Minibinder substitutions against CutA

The target is the divalent-cation tolerance protein CutA from Limnobacter.

Target sequence: MSDAEPMDSAAVWLAYTTVGNEADAQTLAHRLVQEQLARCVTLLPGARSVYVWQGQLETTPEVLLMVKCTDAQRHAMKMVWTDLHPYELPELLFVKADDGHAPYLDWIRGV

Starting binder sequence: SFEELEREIRRFRERLRALKSRRGPDRRERIRAFRDEVVRRYDDRLDALGREHRDRSEFLRRRKRIARLMRRLFRLALQ

The predicted pose of the binder on its target:
Amino acid sequence: MSDAEPMDSAAVWLAYTTVGNEADAQTLAHRLVQEQLARCVTLLPGARSVYVWQGQLETTPEVLLMVKCTDAQRHAMKMVWTDLHPYELPELLFVKADDGHAPYLDWIRGV
Amino acid sequence: SFEELEREIRRFRERLRALKSRRGPDRRERIRAFRDEVVRRYDDRLDALGREHRDRSEFLRRRKRIARLMRRLFRLALQ
Repeated sequence: MSDAEPMDSAAVWLAYTTVGNEADAQTLAHRLVQEQLARCVTLLPGARSVYVWQGQLETTPEVLLMVKCTDAQRHAMKMVWTDLHPYELPELLFVKADDGHAPYLDWIRGV
Repeated sequence: SFEELEREIRRFRERLRALKSRRGPDRRERIRAFRDEVVRRYDDRLDALGREHRDRSEFLRRRKRIARLMRRLFRLALQ
């Protein structure tokens, strides 16, 4: 049996995703927290995504979600994302938190 | 392969049920450690499958099936 690569138990991550409306955003945020895939989710309504698709410039209203999680939760989120998120090609991007308010970081870690 | 991975997830689900039936002061921690072990074991394997693009529609359907099975496993671990 080979060992898996160790997770970084101290790491805190921010994940970013978008959904098309407030109801889907609340559903996704509740799923993330209730299923312990994230500690906290911040919903930012009023976003618009701009991109080119099939030669057409699109502007699409969306809700942005900023998800706060541990390294273990980051990996678990990636595994289940396509079942959790309503889009066919859902956005999921991670940024590692290099520093922060220590008690808040400890709260995210569950300590 | 996807079929092998599905079988492995089902076997882990059966193991988890046995683990949940055991009492003790460390039950919650054992179950959480089980989820972390599953994540560590399969994270790279799922990423490797995601880099294959030949039959995109079939890949996306199968990958979504795996995600659903994993999510069910993770939810079972929390109960």

All structures and changes in binding described here are computed predictions, and none has been confirmed by measurement.

Step 1. R56A shortens a helix 3 arginine that only grazes target L89. Checked in silico, it looks like a downgrade from the starting binder, which remains the template (the best design so far). A56 has no lasting contact with the target, but the loss of so marginal a contact does little to explain the result.

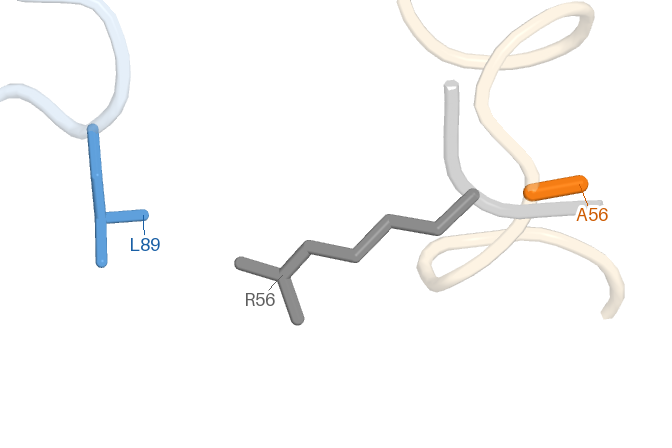
R56A near target L89, with the old side chain in gray, the new one in orange and target residues in blue. In every panel, a dashed line is a polar contact in that particular model; only those that persist from model to model count as bonds in the text.

Step 2. V39A trims a helix 2 valine that rests against target M7, H75, A76 and M79. The variant is a stronger predicted hit and becomes the template. A39 keeps only H75 and A76, but binder D36, R40 and Y42 now reach target A72, H75 and M79, respectively. The smaller side chain probably lets helix 2 settle closer, outweighing a lost hydrogen bond from binder K64 to the target T82 backbone.

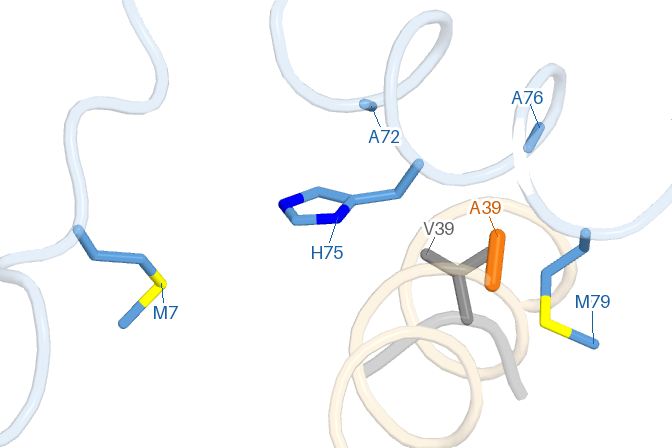
V39A with target M7, A72, H75, A76 and M79.

Step 3. F74L replaces a helix 3 ring lying against target A76 and V80. As far as predicted binding goes, it is detrimental, and F74 stays. Leucine only skims target L37, A76 and V80, and binder R35 loses its hydrogen bonds to the target backbone. The shorter side chain may fill this nonpolar space too loosely.

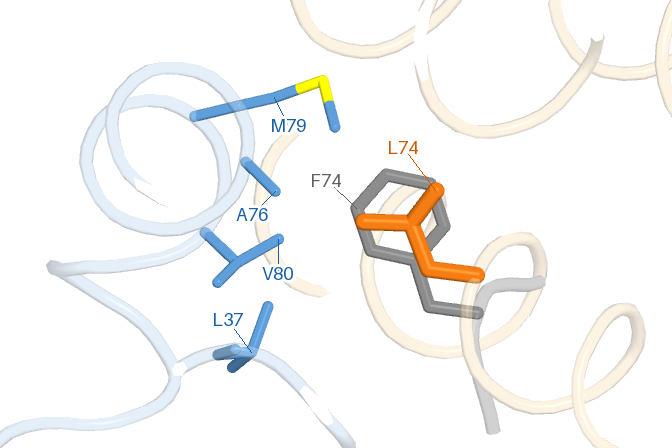
F74L with target L37, A76, M79 and V80.

Step 4. M70F alters a helix 3 methionine in contact with target M79 and V80. The computed effect on binding is favorable, and the substitution joins the template. F70 has the same partners and binder A39 regains target M79, although binder F74 loses its contacts with A76 and V80. A rigid ring plausibly covers this hydrophobic patch better than a flexible chain.

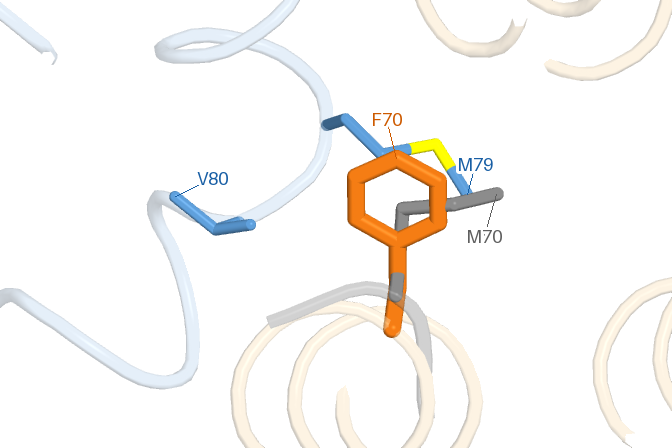
M70F with target M79 and V80.

Step 5. A67G removes the helix 3 methyl group that sits on target V80. What it produces in the model is weaker binding, so A67 is retained. Glycine makes only glancing contact with target M79, V80 and D83. The likely costs are lost packing and glycine's poor helix propensity.

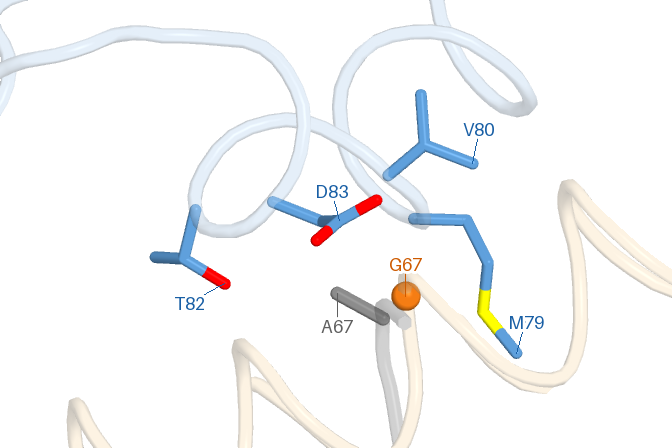
A67G with target M79, V80, T82 and D83.

Step 6. The next substitution is D43F, at a helix 2 aspartate that hydrogen-bonds to target H75 and forms a salt bridge with target K78. The predicted outcome is a steep decline, and the template is unchanged. F43 lies against H75, K78 and M79, but both polar links are gone and the binder shifts position. Nonpolar bulk appears to be a poor replacement for a carboxylate facing these residues.

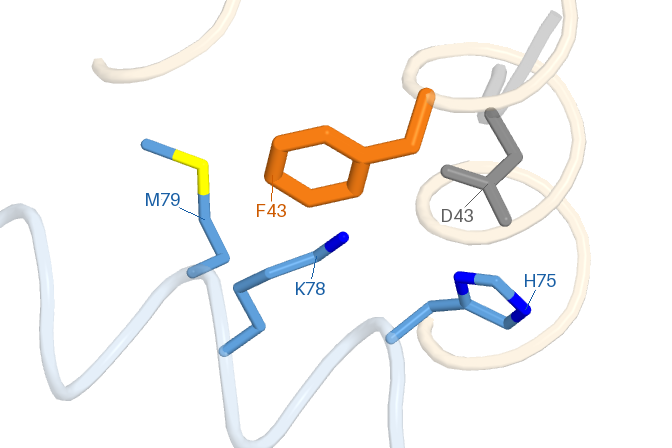
D43F with target H75, K78 and M79.

Step 7. A67I+R71M changes two helix 3 residues. A67 touches target V80, while R71 forms salt bridges with target E35 and D83, contacts V80 and L84, and sits near the like-charged R31. In silico the pair looks like a major downgrade and is dropped. I67 adds contact with target M79, but M71 keeps only packing against V80 and D83, and binder R63 loses a hydrogen bond to the target backbone. Lost polar pairing or crowding by isoleucine could each be responsible.

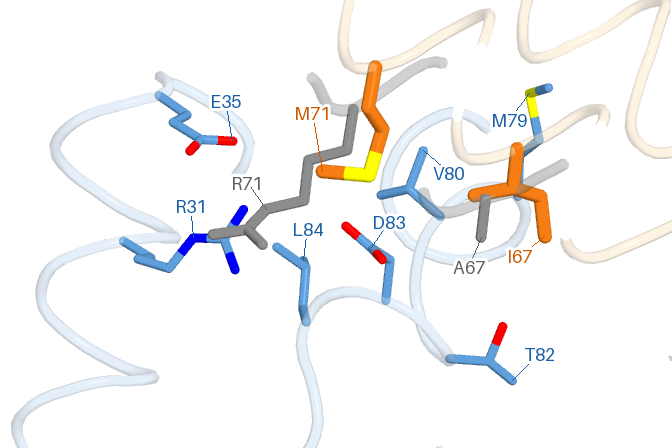
A67I+R71M with target R31, E35, M79, V80, D83 and L84.

Step 8. F70R puts a charge in place of the ring covering target M79 and V80. This binder is predicted to be a far weaker hit than the template, which keeps F70. The model finds no reliable binding arrangement, probably because arginine is costly to bury against hydrophobic side chains.

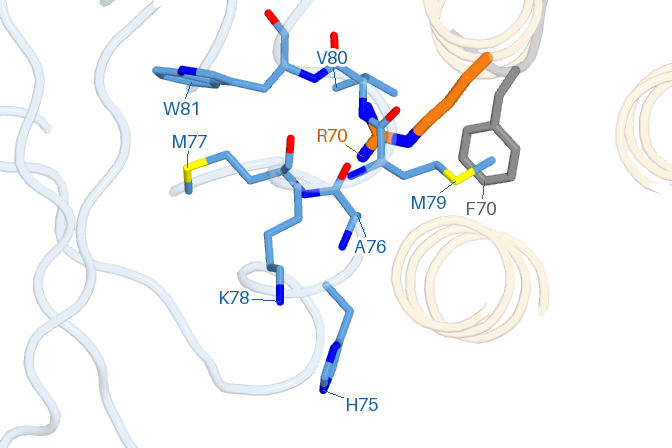
F70R overlaid on the template's pose, with target residues H75 through W81.

Step 9. R56I+R63I replaces two helix 3 arginines. R56 brushes target L89, while R63 touches target M79 and hydrogen-bonds to the backbone of K78 and M79. For predicted binding, the pair is strongly detrimental and is not kept. No convincing complex emerges. Isoleucine's side chain cannot make the hydrogen bonds of R63, which is a plausible cause, though position 56 may also contribute.

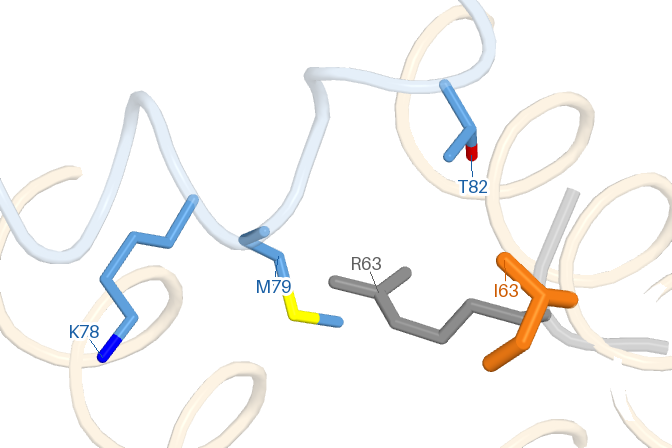
R63I overlaid on the template's pose, with target K78, M79 and T82.

Step 10. D36H+R40W brings rings to two helix 2 positions that touch target A72 and H75, respectively. The modelled effect on binding is detrimental, and neither is adopted. H36 contacts target M7, A72 and H75, and W40 spreads over E5, P6, M7 and H75, while binder Y42 loses target M79. Added contact near the target's N-terminus may come at the expense of the fit around M79.

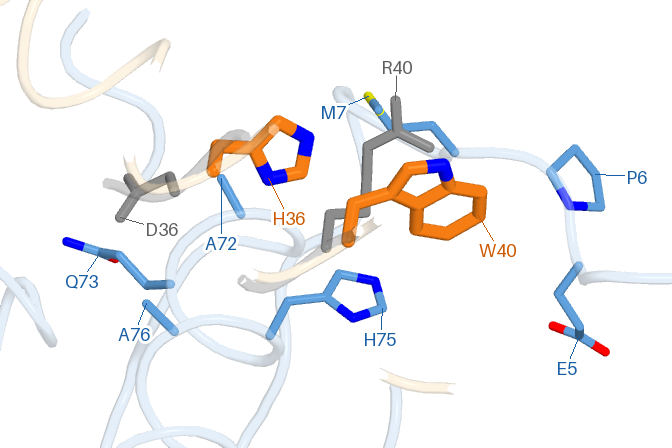
D36H+R40W with target E5, P6, M7, A72 and H75.

Step 11. R32Q changes a helix 2 arginine that lies against target Q36 and hydrogen-bonds to it. The model yields essentially unaltered binding, and the template keeps R32. Glutamine preserves the packing without the hydrogen bond, suggesting that this bond adds little.

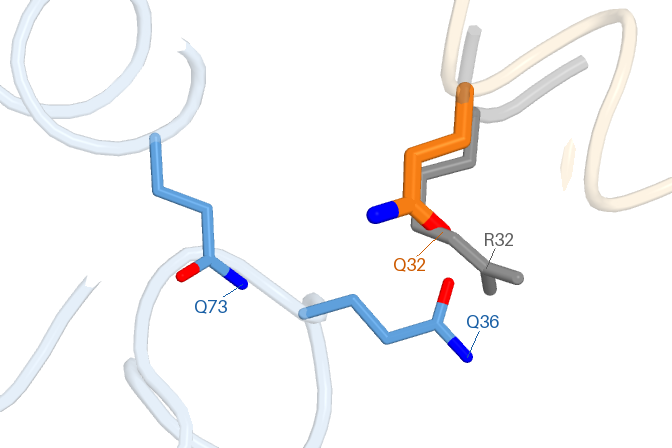
R32Q with target Q36 and Q73.

Step 12. With A67E, an acid replaces the alanine on target V80. The predicted outcome for binding is no real change, so A67 stays. E67 touches target M79, V80 and T82, and hydrogen-bonds to the T82 side chain and the backbone of W81, T82 and D83. Binder R63, however, loses its hold on target M79. That loss and the cost of desolvating a carboxylate may cancel the gains.

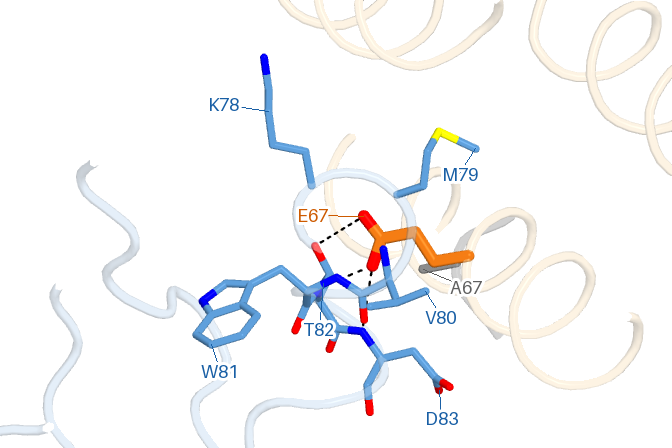
A67E with target residues K78 through D83.

Step 13. A39Y+F70L enlarges the alanine facing target H75, A76 and M79 and shrinks the ring on target M79 and V80. Checked computationally, it looks like a large downgrade, and the template stands. Y39 contacts A76, M79 and V80, L70 hardly reaches M79, and binder R63 loses its links to M79. Tyrosine may wedge the helices apart or leucine may underfill the patch, and this step cannot separate the two.

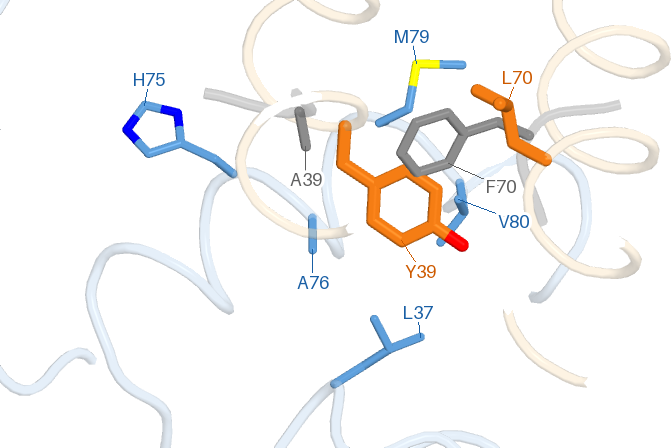
A39Y+F70L with target L37, H75, A76, M79 and V80.

Step 14. K64I swaps out a helix 3 lysine that leans on target T82. The resulting binder is a weaker predicted hit and is set aside. I64 scarcely meets T82, and a new salt bridge between binder R68 and target D83 does not compensate. A long, flexible, polar side chain seems better suited here than a short, branched one.

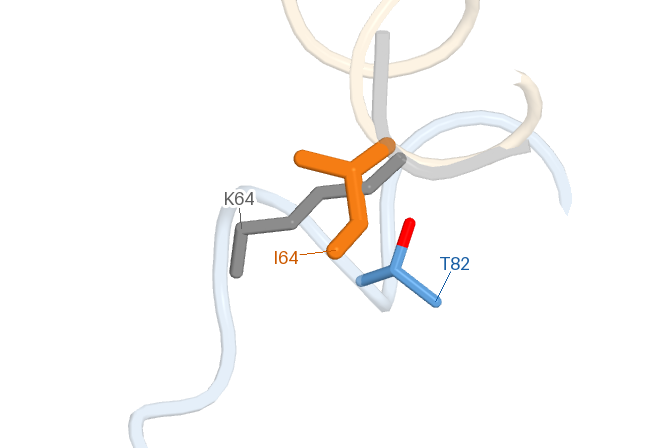
K64I with target T82.

Step 15. R35Y replaces a helix 2 arginine that hydrogen-bonds to the backbone of target E35 and Q36. For computed binding, this is severely detrimental, and R35 remains. Y35 rests on target A76 instead, and binder A39 and Y42 both lose target M79. The arginine's hydrogen bonds probably help hold helix 2 in place.

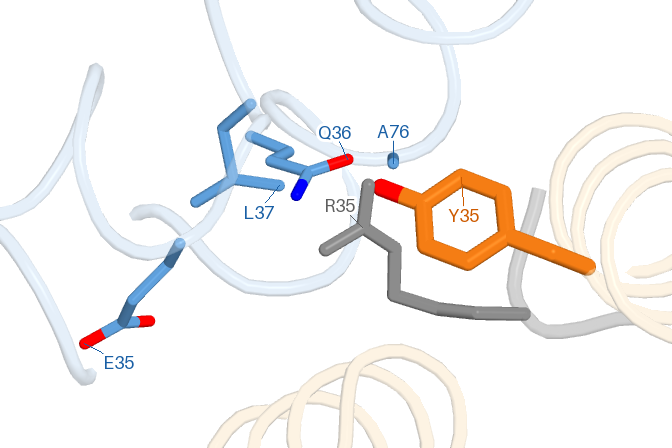
R35Y with target E35, Q36, L37 and A76.

Step 16. D36F makes the helix 2 residue beside target A72 aromatic. Its predicted effect on binding is unfavorable, so D36 is kept. F36 still touches only A72. Binder F74 gains contacts, but binder R32 loses target Q36 and binder F70 loses target V80, suggesting that the ring disturbs the fit without finding a pocket of its own.

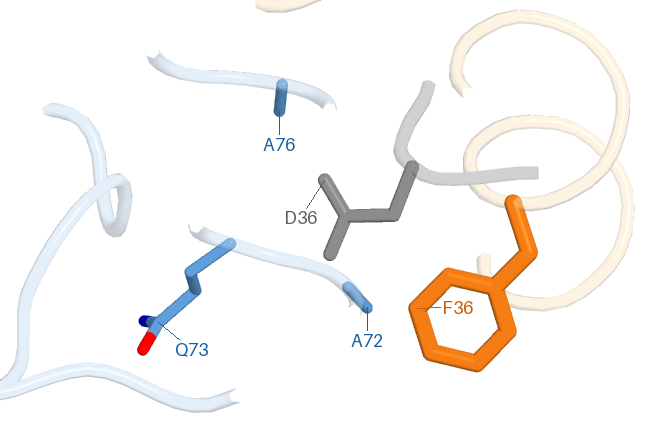
D36F with target A72, Q73 and A76.

Step 17. R11A+R71H changes a helix 1 arginine with no lasting target contact, along with the helix 3 arginine that bridges target E35 and D83 near target R31. The pair produces tighter predicted binding and becomes the template. A11 also makes no lasting contact. H71 hydrogen-bonds to both acids and packs against E35, V80, D83 and L84. Histidine may keep the polar links while easing repulsion from R31, although binder R75 now lies near that residue. Neither substitution is tested alone, so the credit cannot be assigned.

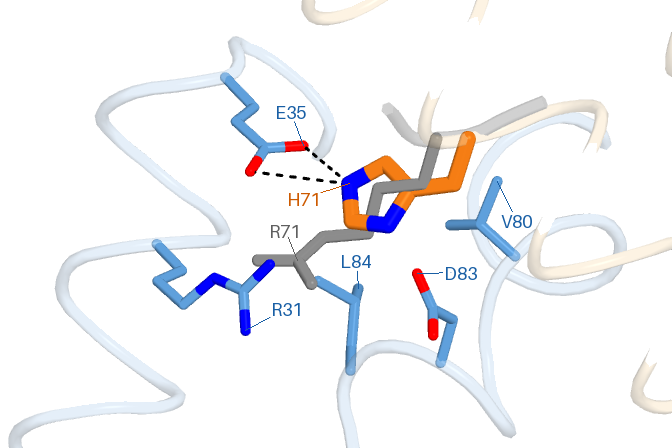
R71H with target R31, E35, V80, D83 and L84.

Step 18. R63E reverses the charge of the helix 3 residue that hydrogen-bonds to the backbone of target K78 and M79. The modelled outcome is a sharp decline, and R63 stays. E63 bonds to target T82 instead, and the binder moves on the target. A carboxylate cannot donate hydrogen bonds to backbone carbonyls, so a lost anchor is the likely cause, consistent with step 9.

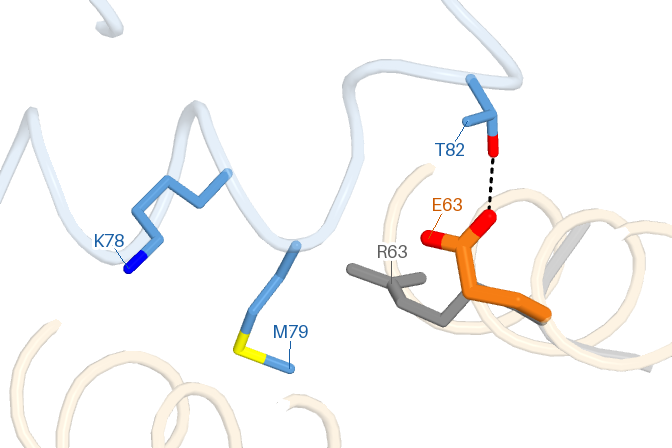
R63E with target K78, M79 and T82.

Step 19. D36Y+R56F puts rings at the aspartate touching target A72 and at an arginine that now has no lasting target contact. In silico the pair looks like a downgrade and is not carried forward. Y36 still contacts only A72, and F56 reaches target L89. The contacts do not explain the decline, though it matches the other variants with a ring at position 36.

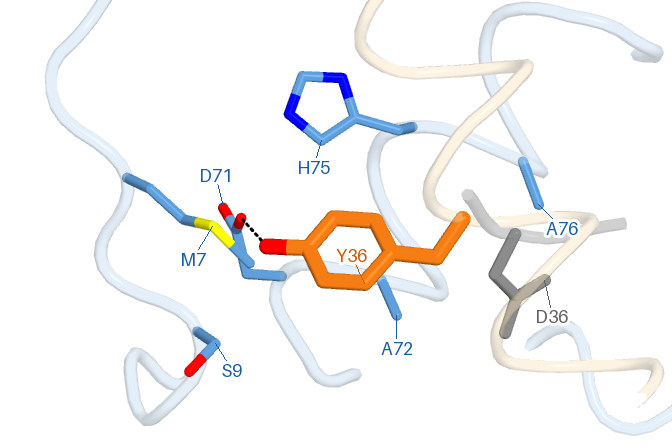
D36Y with target M7, A72, H75 and A76.

The best design is the template from step 17, carrying R11A+V39A+M70F+R71H. It is predicted to bind far better than the starting binder, and its interface is modelled with confidence.

Final binder sequence: SFEELEREIRAFRERLRALKSRRGPDRRERIRAFRDEVARRYDDRLDALGREHRDRSEFLRRRKRIARLFHRLFRLALQ

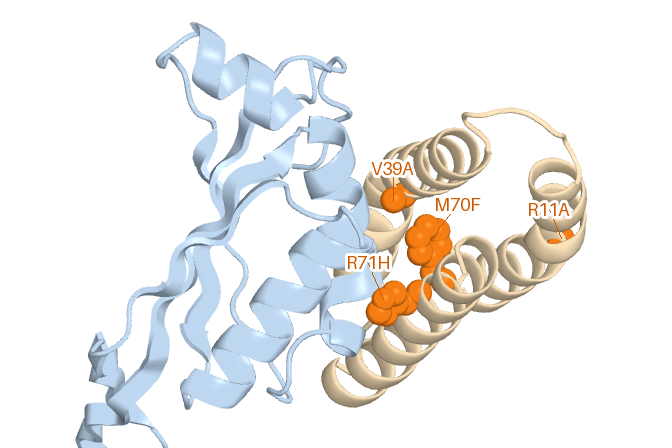
The final complex, with the target in pale blue, the binder in pale orange and side chains that differ from the start as orange spheres.

The predictions favor a binder whose helices 2 and 3 fit closely over target A76, M79 and V80. That means alanine at binder position 39, phenylalanine at 70, and phenylalanine over leucine at 74, even though F74 has no steady target contact in the final model. Alanine suffices at 67, where glutamate is tolerated and glycine is unfavorable.

Around this patch, the predictions favor specific polar partners: arginines at binder positions 35 and 63 for the target backbone, aspartate at 43 for target H75 and K78, and lysine at 64, which pairs with target E88 in the final model. Position 71 appears to need a side chain that bonds to target E35 and D83, with histidine favored in the company of R11A. The models argue against a charge at 70, rings at 36, replacing R56, and trading the polar anchors for hydrophobic bulk, even when it adds contacts.